The target is an 80-residue portion of UDP-3-O-[3-hydroxymyristoyl] glucosamine N-acyltransferase from Enterobacterales, an enzyme of lipid A biosynthesis.

Target sequence: MPSIRLADLAQQLDAELHGDGDIVITGVASMQSAQTGHITFMVNPKYREHLGLCQASAVVMTQDDLPFAKSAALVVKNPT

Starting nanobody, numbered sequentially rather than by an antibody scheme: QVKLEESGGGLVQAGGSLRLSCAASGRLSSKGIEGWFRQTPGKERELVAAIFWPLDRIHYADSVKGRFTISRDNAKSTVYLQMNSLKPEDTAVYYCAAIPRGMNDLYWGPGTQVTVSS

Structure prediction before any mutation:
């Protein structure tokens, strides 16, 4: 299955990487569907408290979201 | 300047179809992650469909699989959402979103209303 390292993905998007850059990404999914290998999006501030239940390998989020992260994160400036 | 703008929303009867367009201006030709979200009043914004360009992977929410198709016209820098077999439950404001390569930003359109009557 094709894959990309999280560090390489972060470089392509020019996103700030938080966490292990060697994590392997295979695709994207919704937060409730995401599994190991998926990146997902933190687009609802209410879900900050539920990040511990998310199974995604990495989450796209803002700096304001970062204190709630329970996984690797790709930090971008304006996700909302 | 980069912006996203949705069009194609409106009122349609259940069972009908609509095609949403998201036109990008500026540097969105570099393709990173592109998608559609939707939101009803009082509810959370949810992912509907996304294209993960680094690996050419597409994701659909379970509620729309088999009915909606996401695609892109590269020459026009436009992402589409073809919505077939529409249900009243699909009524929402639909937002396009993109993370272009090299831009360190998630861009949103202003949204377009889709209303599905029974």
């Amino acid at each position: 299955m094709p894959s990309i390292r999280l560090a390489d993905l972060a470089q392509q998007l020019d996103a700030e990487l938080h966490g292990d850059g060697d994590i392997v990404i295979t695709g994207v999914a919704s937060m409730q569907s995401a599994q190991t290998g998926h990146i997902t999006f933190m687009v609802n501030p209410k879900y900050r408290e539920h990040l511990g239940l998310c199974q995604a390998s990495a989450v796209v989020m803002t700096q304001d979201d970062l204190p709630f992260a329970k996984s690797a994160a790709l930090v971008v400036k304006n996700p909302t | 300047q980069v912006k996203l703008e949705e069009s194609g929303g409106g009122l349609v009867q259940a069972g009908g179809s609509l095609r949403l367009s998201c036109a990008a201006s500026g540097r969105l030709s570099s393709k990173g992650i592109e998608g559609w979200f939707r939101q009803t009043p009082g509810k959370e914004r949810e992912l509907v469909a996304a294209i993960f360009w680094p690996l050419d992977r597409i994701h659909y929410a379970d509620s729309v699989k088999g009915r909606f198709t996401i695609s892109r016209d590269n020459a026009k820098s436009t992402v589409y959402l073809q919505m077939n077999s529409l249900k009243p439950e699909d009524t929402a404001v639909y937002y396009c979103a993109a993370i272009p390569r090299g831009m360190n930003d998630l861009y949103w359109g202003p949204g377009t209303q889709v209303t599905v009557s029974s």

The target's site combines helix residues Leu9, Gln12 and Leu13, strand residues Ile39, Phe41 and Val60, and several loops. Nothing here is measured: all structures and outcomes are computed predictions. Each round makes one substitution in the working design, the best nanobody so far, and is judged against it.

## Round 1: I33V

Ile33 in CDR1 rests against target Phe41. With valine there, the model finds binding far less likely. Val33 still touches Phe41, so the contacts leave the drop unexplained, though a shorter side chain may fill the space poorly.

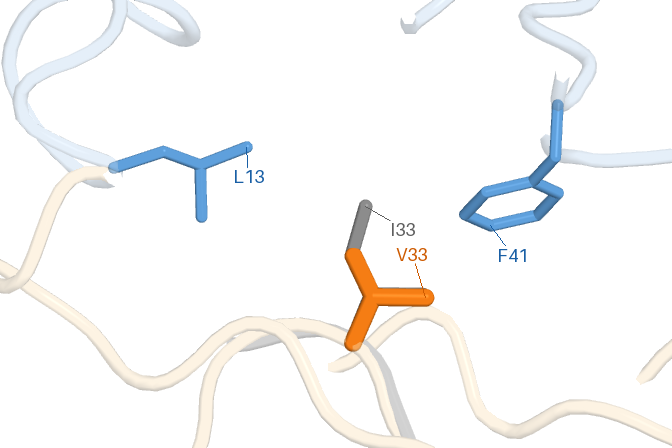
I33V beside target Leu13 and Phe41, with the old side chain gray, the new one orange and target residues blue. Throughout, dashed lines are the polar contacts of just the one model drawn; the text counts only contacts that most of the models share.

## Round 2: R57F

Arg57 in CDR2 grazes target Met1, Pro2 and Thr26. The phenylalanine variant is much less likely to bind, by the model. It has no reliable pose; perhaps a rigid, nonpolar ring suits this loop edge badly.

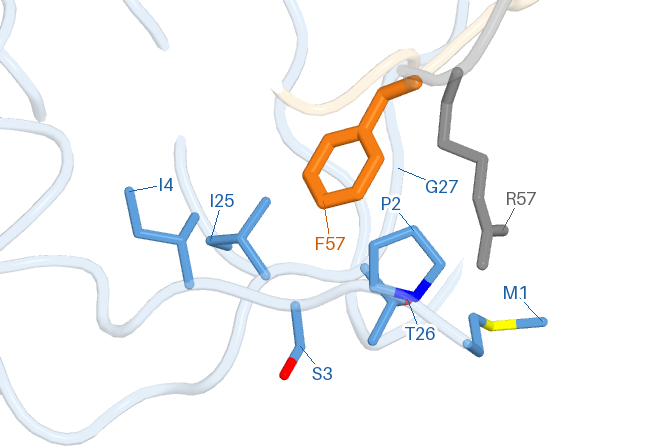
R57F near target Met1, Pro2 and Thr26.

## Round 3: P100F

Pro100 in CDR3 only brushes target Leu13. Phenylalanine makes predicted binding far less likely. No dependable complex emerges, possibly because proline helps shape CDR3.

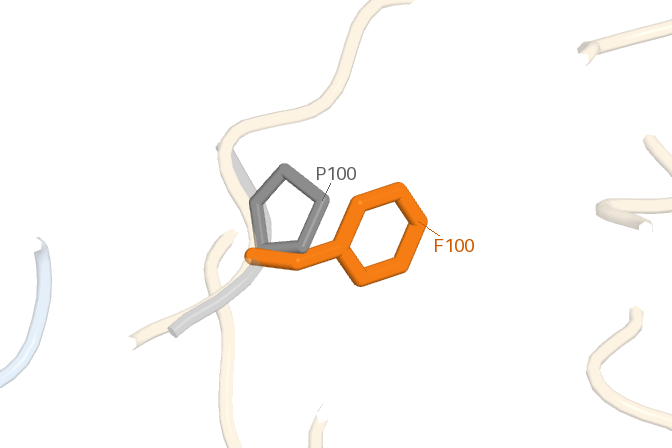
P100F laid onto the earlier design's pose, with no target residue close enough to draw.

## Round 4: D105F

Asp105 in CDR3 lies against target Lys77. The model rates the substituted design more likely to bind, and it becomes the working design. Phe105 touches target Lys77 and Pro79. Despite the nearby lysine, an uncharged side chain may suit this spot, since aspartate is costly to strip of water.

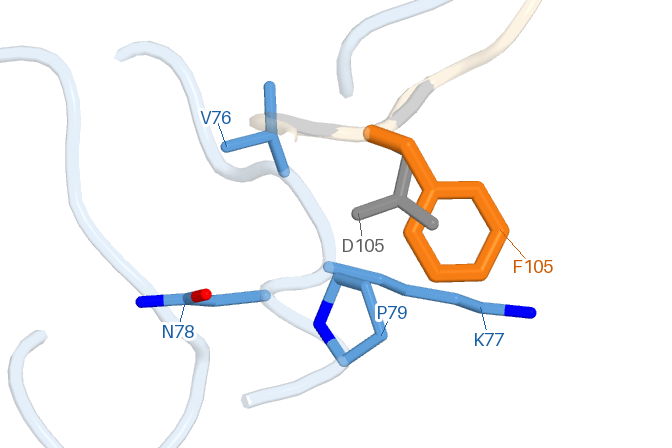
D105F beside target Lys77 and Pro79.

## Round 5: R101N

Arg101 in CDR3 lightly touches target Gln12 and Leu13. The modelled chance of binding is about the same with asparagine, so arginine stays. Asn101 leans on Gln12, and binder Ile99 gains contact with target Phe41. The positive charge seems dispensable.

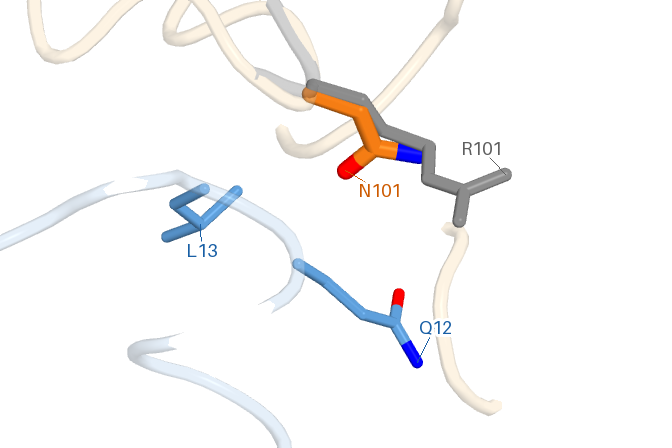
R101N beside target Gln12 and Leu13.

## Round 6: N104G

Asn104 in CDR3 touches target Asp14 and makes backbone-to-backbone hydrogen bonds with target Leu13 and Lys77. Glycine leaves the nanobody more likely to bind, by the model, and is carried forward. The Asp14 contact goes, both bonds survive, and binder Met103 adds a backbone bond to Leu13. Losing the side chain may let the two backbones pair more comfortably.

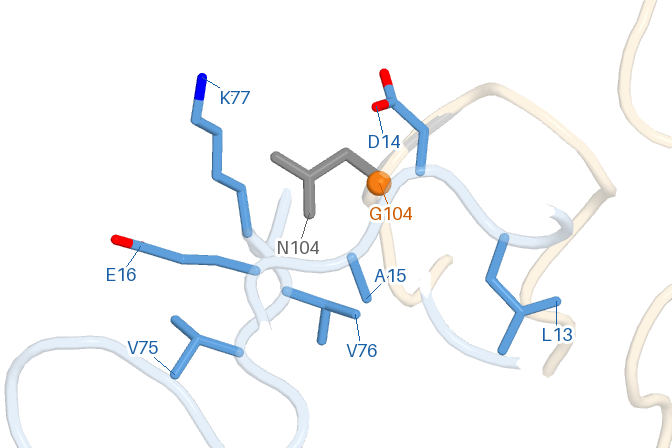
N104G among target Leu13, Asp14 and Lys77.

## Round 7: G32V

Gly32 in CDR1 skims target Leu13. Valine hardly alters the predicted likelihood of binding and is not kept. Val32 meets Leu13 and binder Ala50 reaches target Val28, but binder Pro54 and Leu55 leave target Leu9 and Ile4, respectively. These changes may cancel.

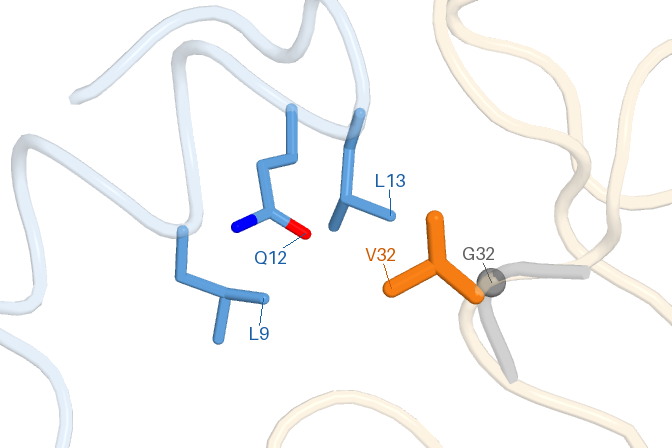
G32V near target Leu9, Gln12 and Leu13.

## Round 8: H59N

His59 in CDR2 covers target Val28 and Ala29 and hydrogen-bonds to the backbone of target Ser30. By the model, the asparagine variant is less likely to bind. Asn59 touches Val28 and bonds to its backbone instead. Binder Leu47 trades target Phe41 for Ala29, and binder Phe52 loses target Val28 and Ile39, suggesting that histidine helps seat its neighbors.

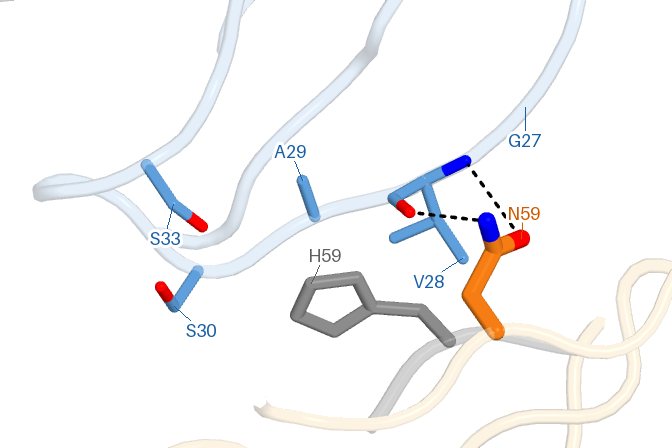
H59N beside target Val28, Ala29 and Ser30.

## Round 9: L55R

Leu55 in CDR2 nestles among target Pro2, Ser3, Ile4 and Thr26. Binding becomes much less likely in the model with arginine. Arg55 retains only Pro2, and binder Pro54 loses target Leu9. New contacts, from binder Ala50 to target Val28 and binder Trp53 to target Gln12, do not compensate. A long, charged side chain probably fits this partly hydrophobic niche poorly.

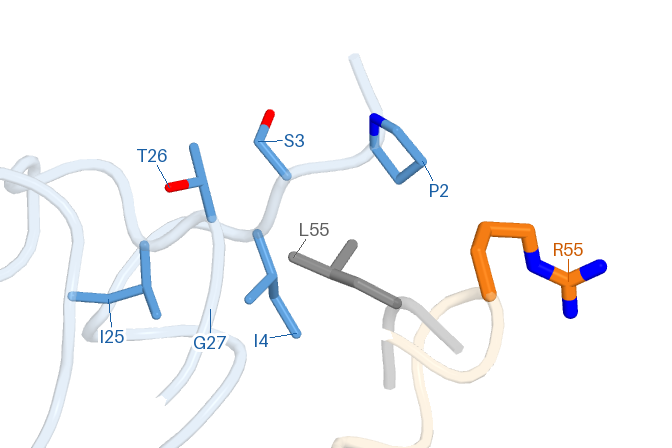
L55R near target Pro2, Ser3, Ile4 and Thr26.

## Round 10: R57T

In the working design, Arg57 hydrogen-bonds to the backbone of target Thr26. The model sees threonine as about equally likely to bind, and arginine remains. Thr57 just grazes target Thr26 and Gly27, while binder Trp108 gains a hydrogen bond to target Asn78. The earlier phenylalanine result may therefore reflect the ring more than the loss of arginine.

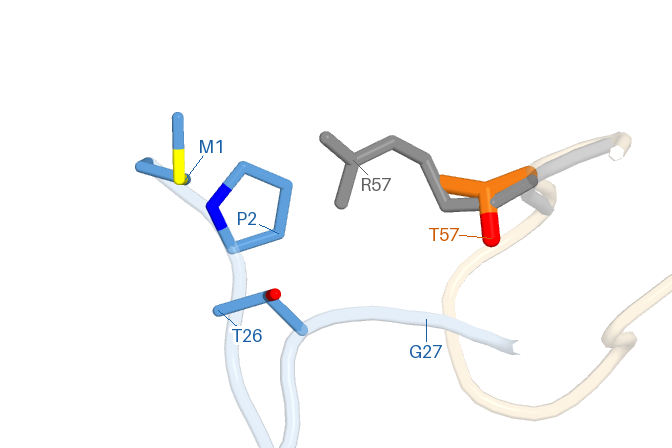
R57T beside target Thr26 and Gly27.

## Round 11: G102Y

Gly102 in CDR3 shares a backbone hydrogen bond with target Gln12. Tyrosine brings no clear change in the modelled chance of binding and is set aside. It keeps the bond and lies against Gln12, but binder Ile99 loses target Val60, binder Met103 loses its bond to target Leu13, and binder Leu47 shifts from target Phe41 to Ala29. The ring seems to fit at some cost elsewhere.

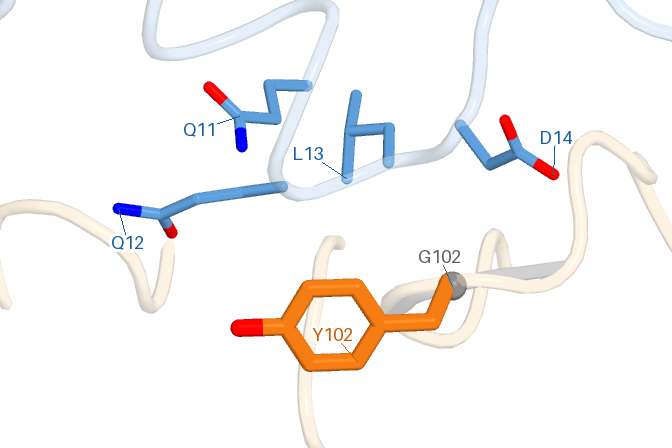
G102Y beside target Gln12 and Leu13.

## Round 12: F105A

Phe105 now contacts target Lys77, Asn78 and Pro79. With alanine, the design is more likely to bind, by the model, and takes over as the working design. Ala105 keeps Lys77 and Pro79, and binder Ile99 gains contact with target Phe41. The earlier benefit here probably came from removing aspartate, with a methyl group enough to serve this surface.

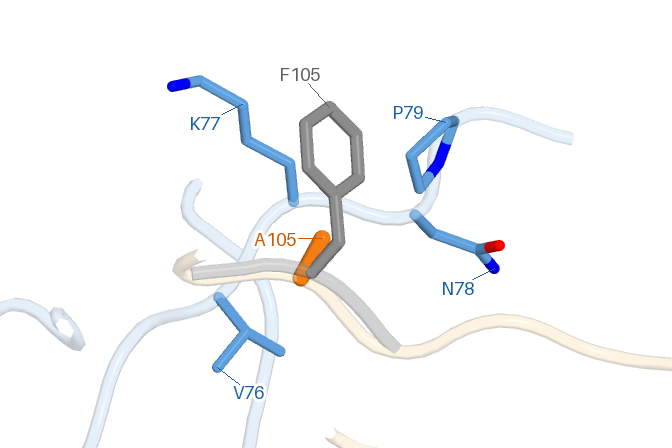
F105A beside target Lys77, Asn78 and Pro79.

## Round 13: I99Q

Ile99 in CDR3 sits against target Leu13, Phe41 and Val60. The glutamine variant is predicted to be far less likely to bind. Its pose is uncertain; a polar amide would probably lack hydrogen-bond partners in this hydrophobic cluster.

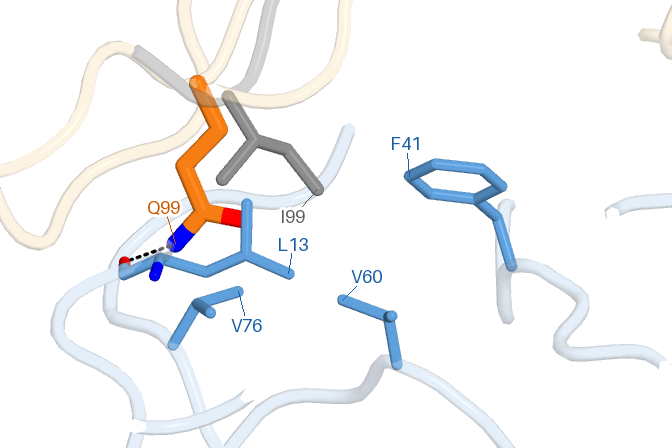
I99Q among target Leu13, Phe41 and Val60.

## Round 14: R101Q

Arg101 now leans on target Gln12 and hydrogen-bonds to it. Glutamine leaves the model's odds of binding essentially level and is not adopted. Gln101 only brushes target Gln12 and Leu13, so the bond appears to contribute little.

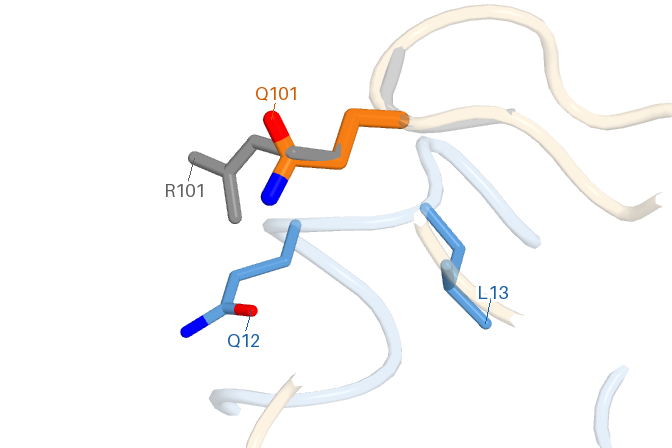
R101Q beside target Gln12 and Leu13.

## Round 15: M103Q

Met103 in CDR3 pairs its backbone with that of target Leu13. The glutamine variant is about as likely to bind, by the model, so methionine stays. The pairing persists, presumably because it needs no particular side chain. Binder Leu47 loses target Phe41, and binder His59 and Arg101 lose their bonds to target Ser30 and Gln12, without evident cost.

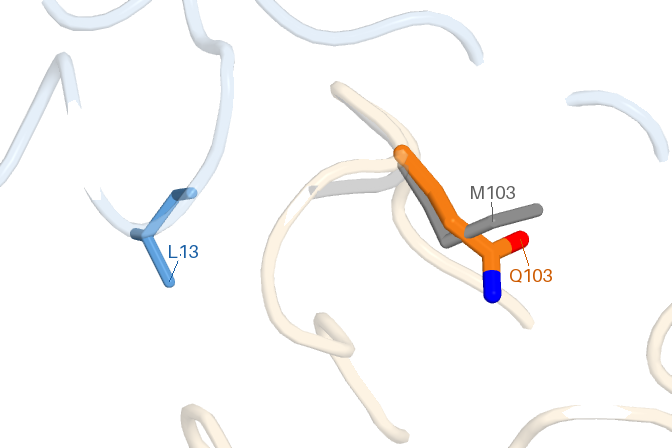
M103Q beside target Leu13.

## Round 16: L106F

Leu106 in CDR3 makes a backbone hydrogen bond with target Lys77. For phenylalanine, the predicted likelihood of binding barely moves, and leucine is retained. Phe106 keeps the bond and reaches target Phe41 and Val43; the contacts do not show why this brings no gain.

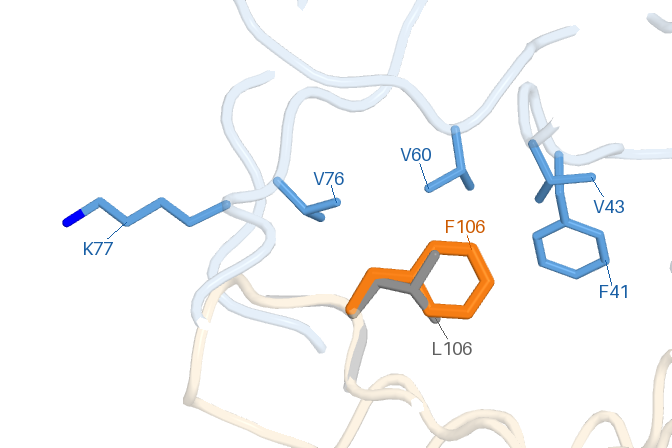
L106F near target Phe41, Val43 and Lys77.

## Round 17: Y107P

Tyr107 in CDR3 rests on target Pro79. Proline makes the nanobody far less likely to bind, by the model. Pro107 has no steady target contact. Binder Ile33 gains target Leu13, but binder Leu47, Phe52 and Arg101 lose interactions with target Phe41, Ile4 and Gln12, respectively. Both the missing aromatic ring and a constrained backbone could be responsible.

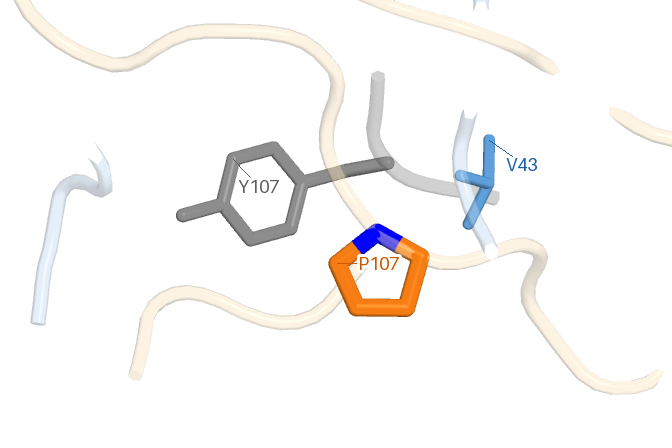
Y107P near target Val43, with the old binder laid onto the new pose.

## What the target wants

The best design carries N104G and D105A. By the model, it is far more likely to bind than the starting nanobody, and its interface is confidently predicted.

Final sequence: QVKLEESGGGLVQAGGSLRLSCAASGRLSSKGIEGWFRQTPGKERELVAAIFWPLDRIHYADSVKGRFTISRDNAKSTVYLQMNSLKPEDTAVYYCAAIPRGMGALYWGPGTQVTVSS

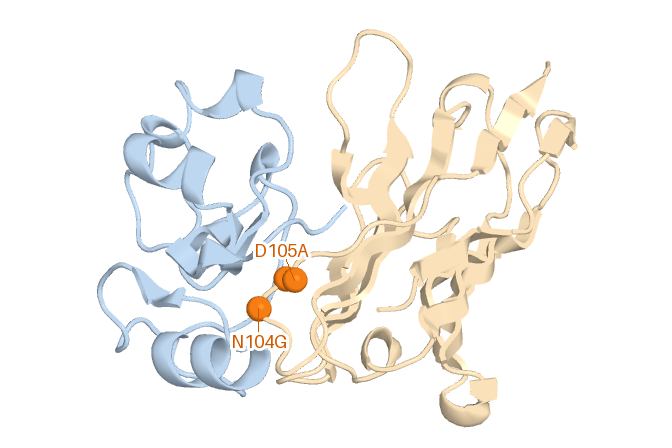
The final complex, with the target pale blue, the binder pale orange and side chains that differ from the start as orange spheres.

The predictions favor hydrophobic side chains over the target's nonpolar patches: binder Ile99 against Leu13, Phe41 and Val60, binder Ile33 against Phe41, and binder Leu55 against Pro2 and Ile4. Binder His59 suits the target's Val28–Ser30 loop, and binder Tyr107 suits its Pro79. Binder Phe52 and framework residues Phe37, Leu47 and Trp108 add hydrophobic contact but are untested.

In CDR3, the predictions favor backbone pairing from binder positions 102–104 and 106 to target Gln12, Leu13 and Lys77, with glycine at 104 and a small, uncharged residue at 105. Binder positions 32, 101–103 and 106 tolerate the substitutions tried without gain. The model disfavors shortening Ile33, polar or charged residues at 99 or 55, asparagine at 59, phenylalanine at 57 or 100, and proline at 107.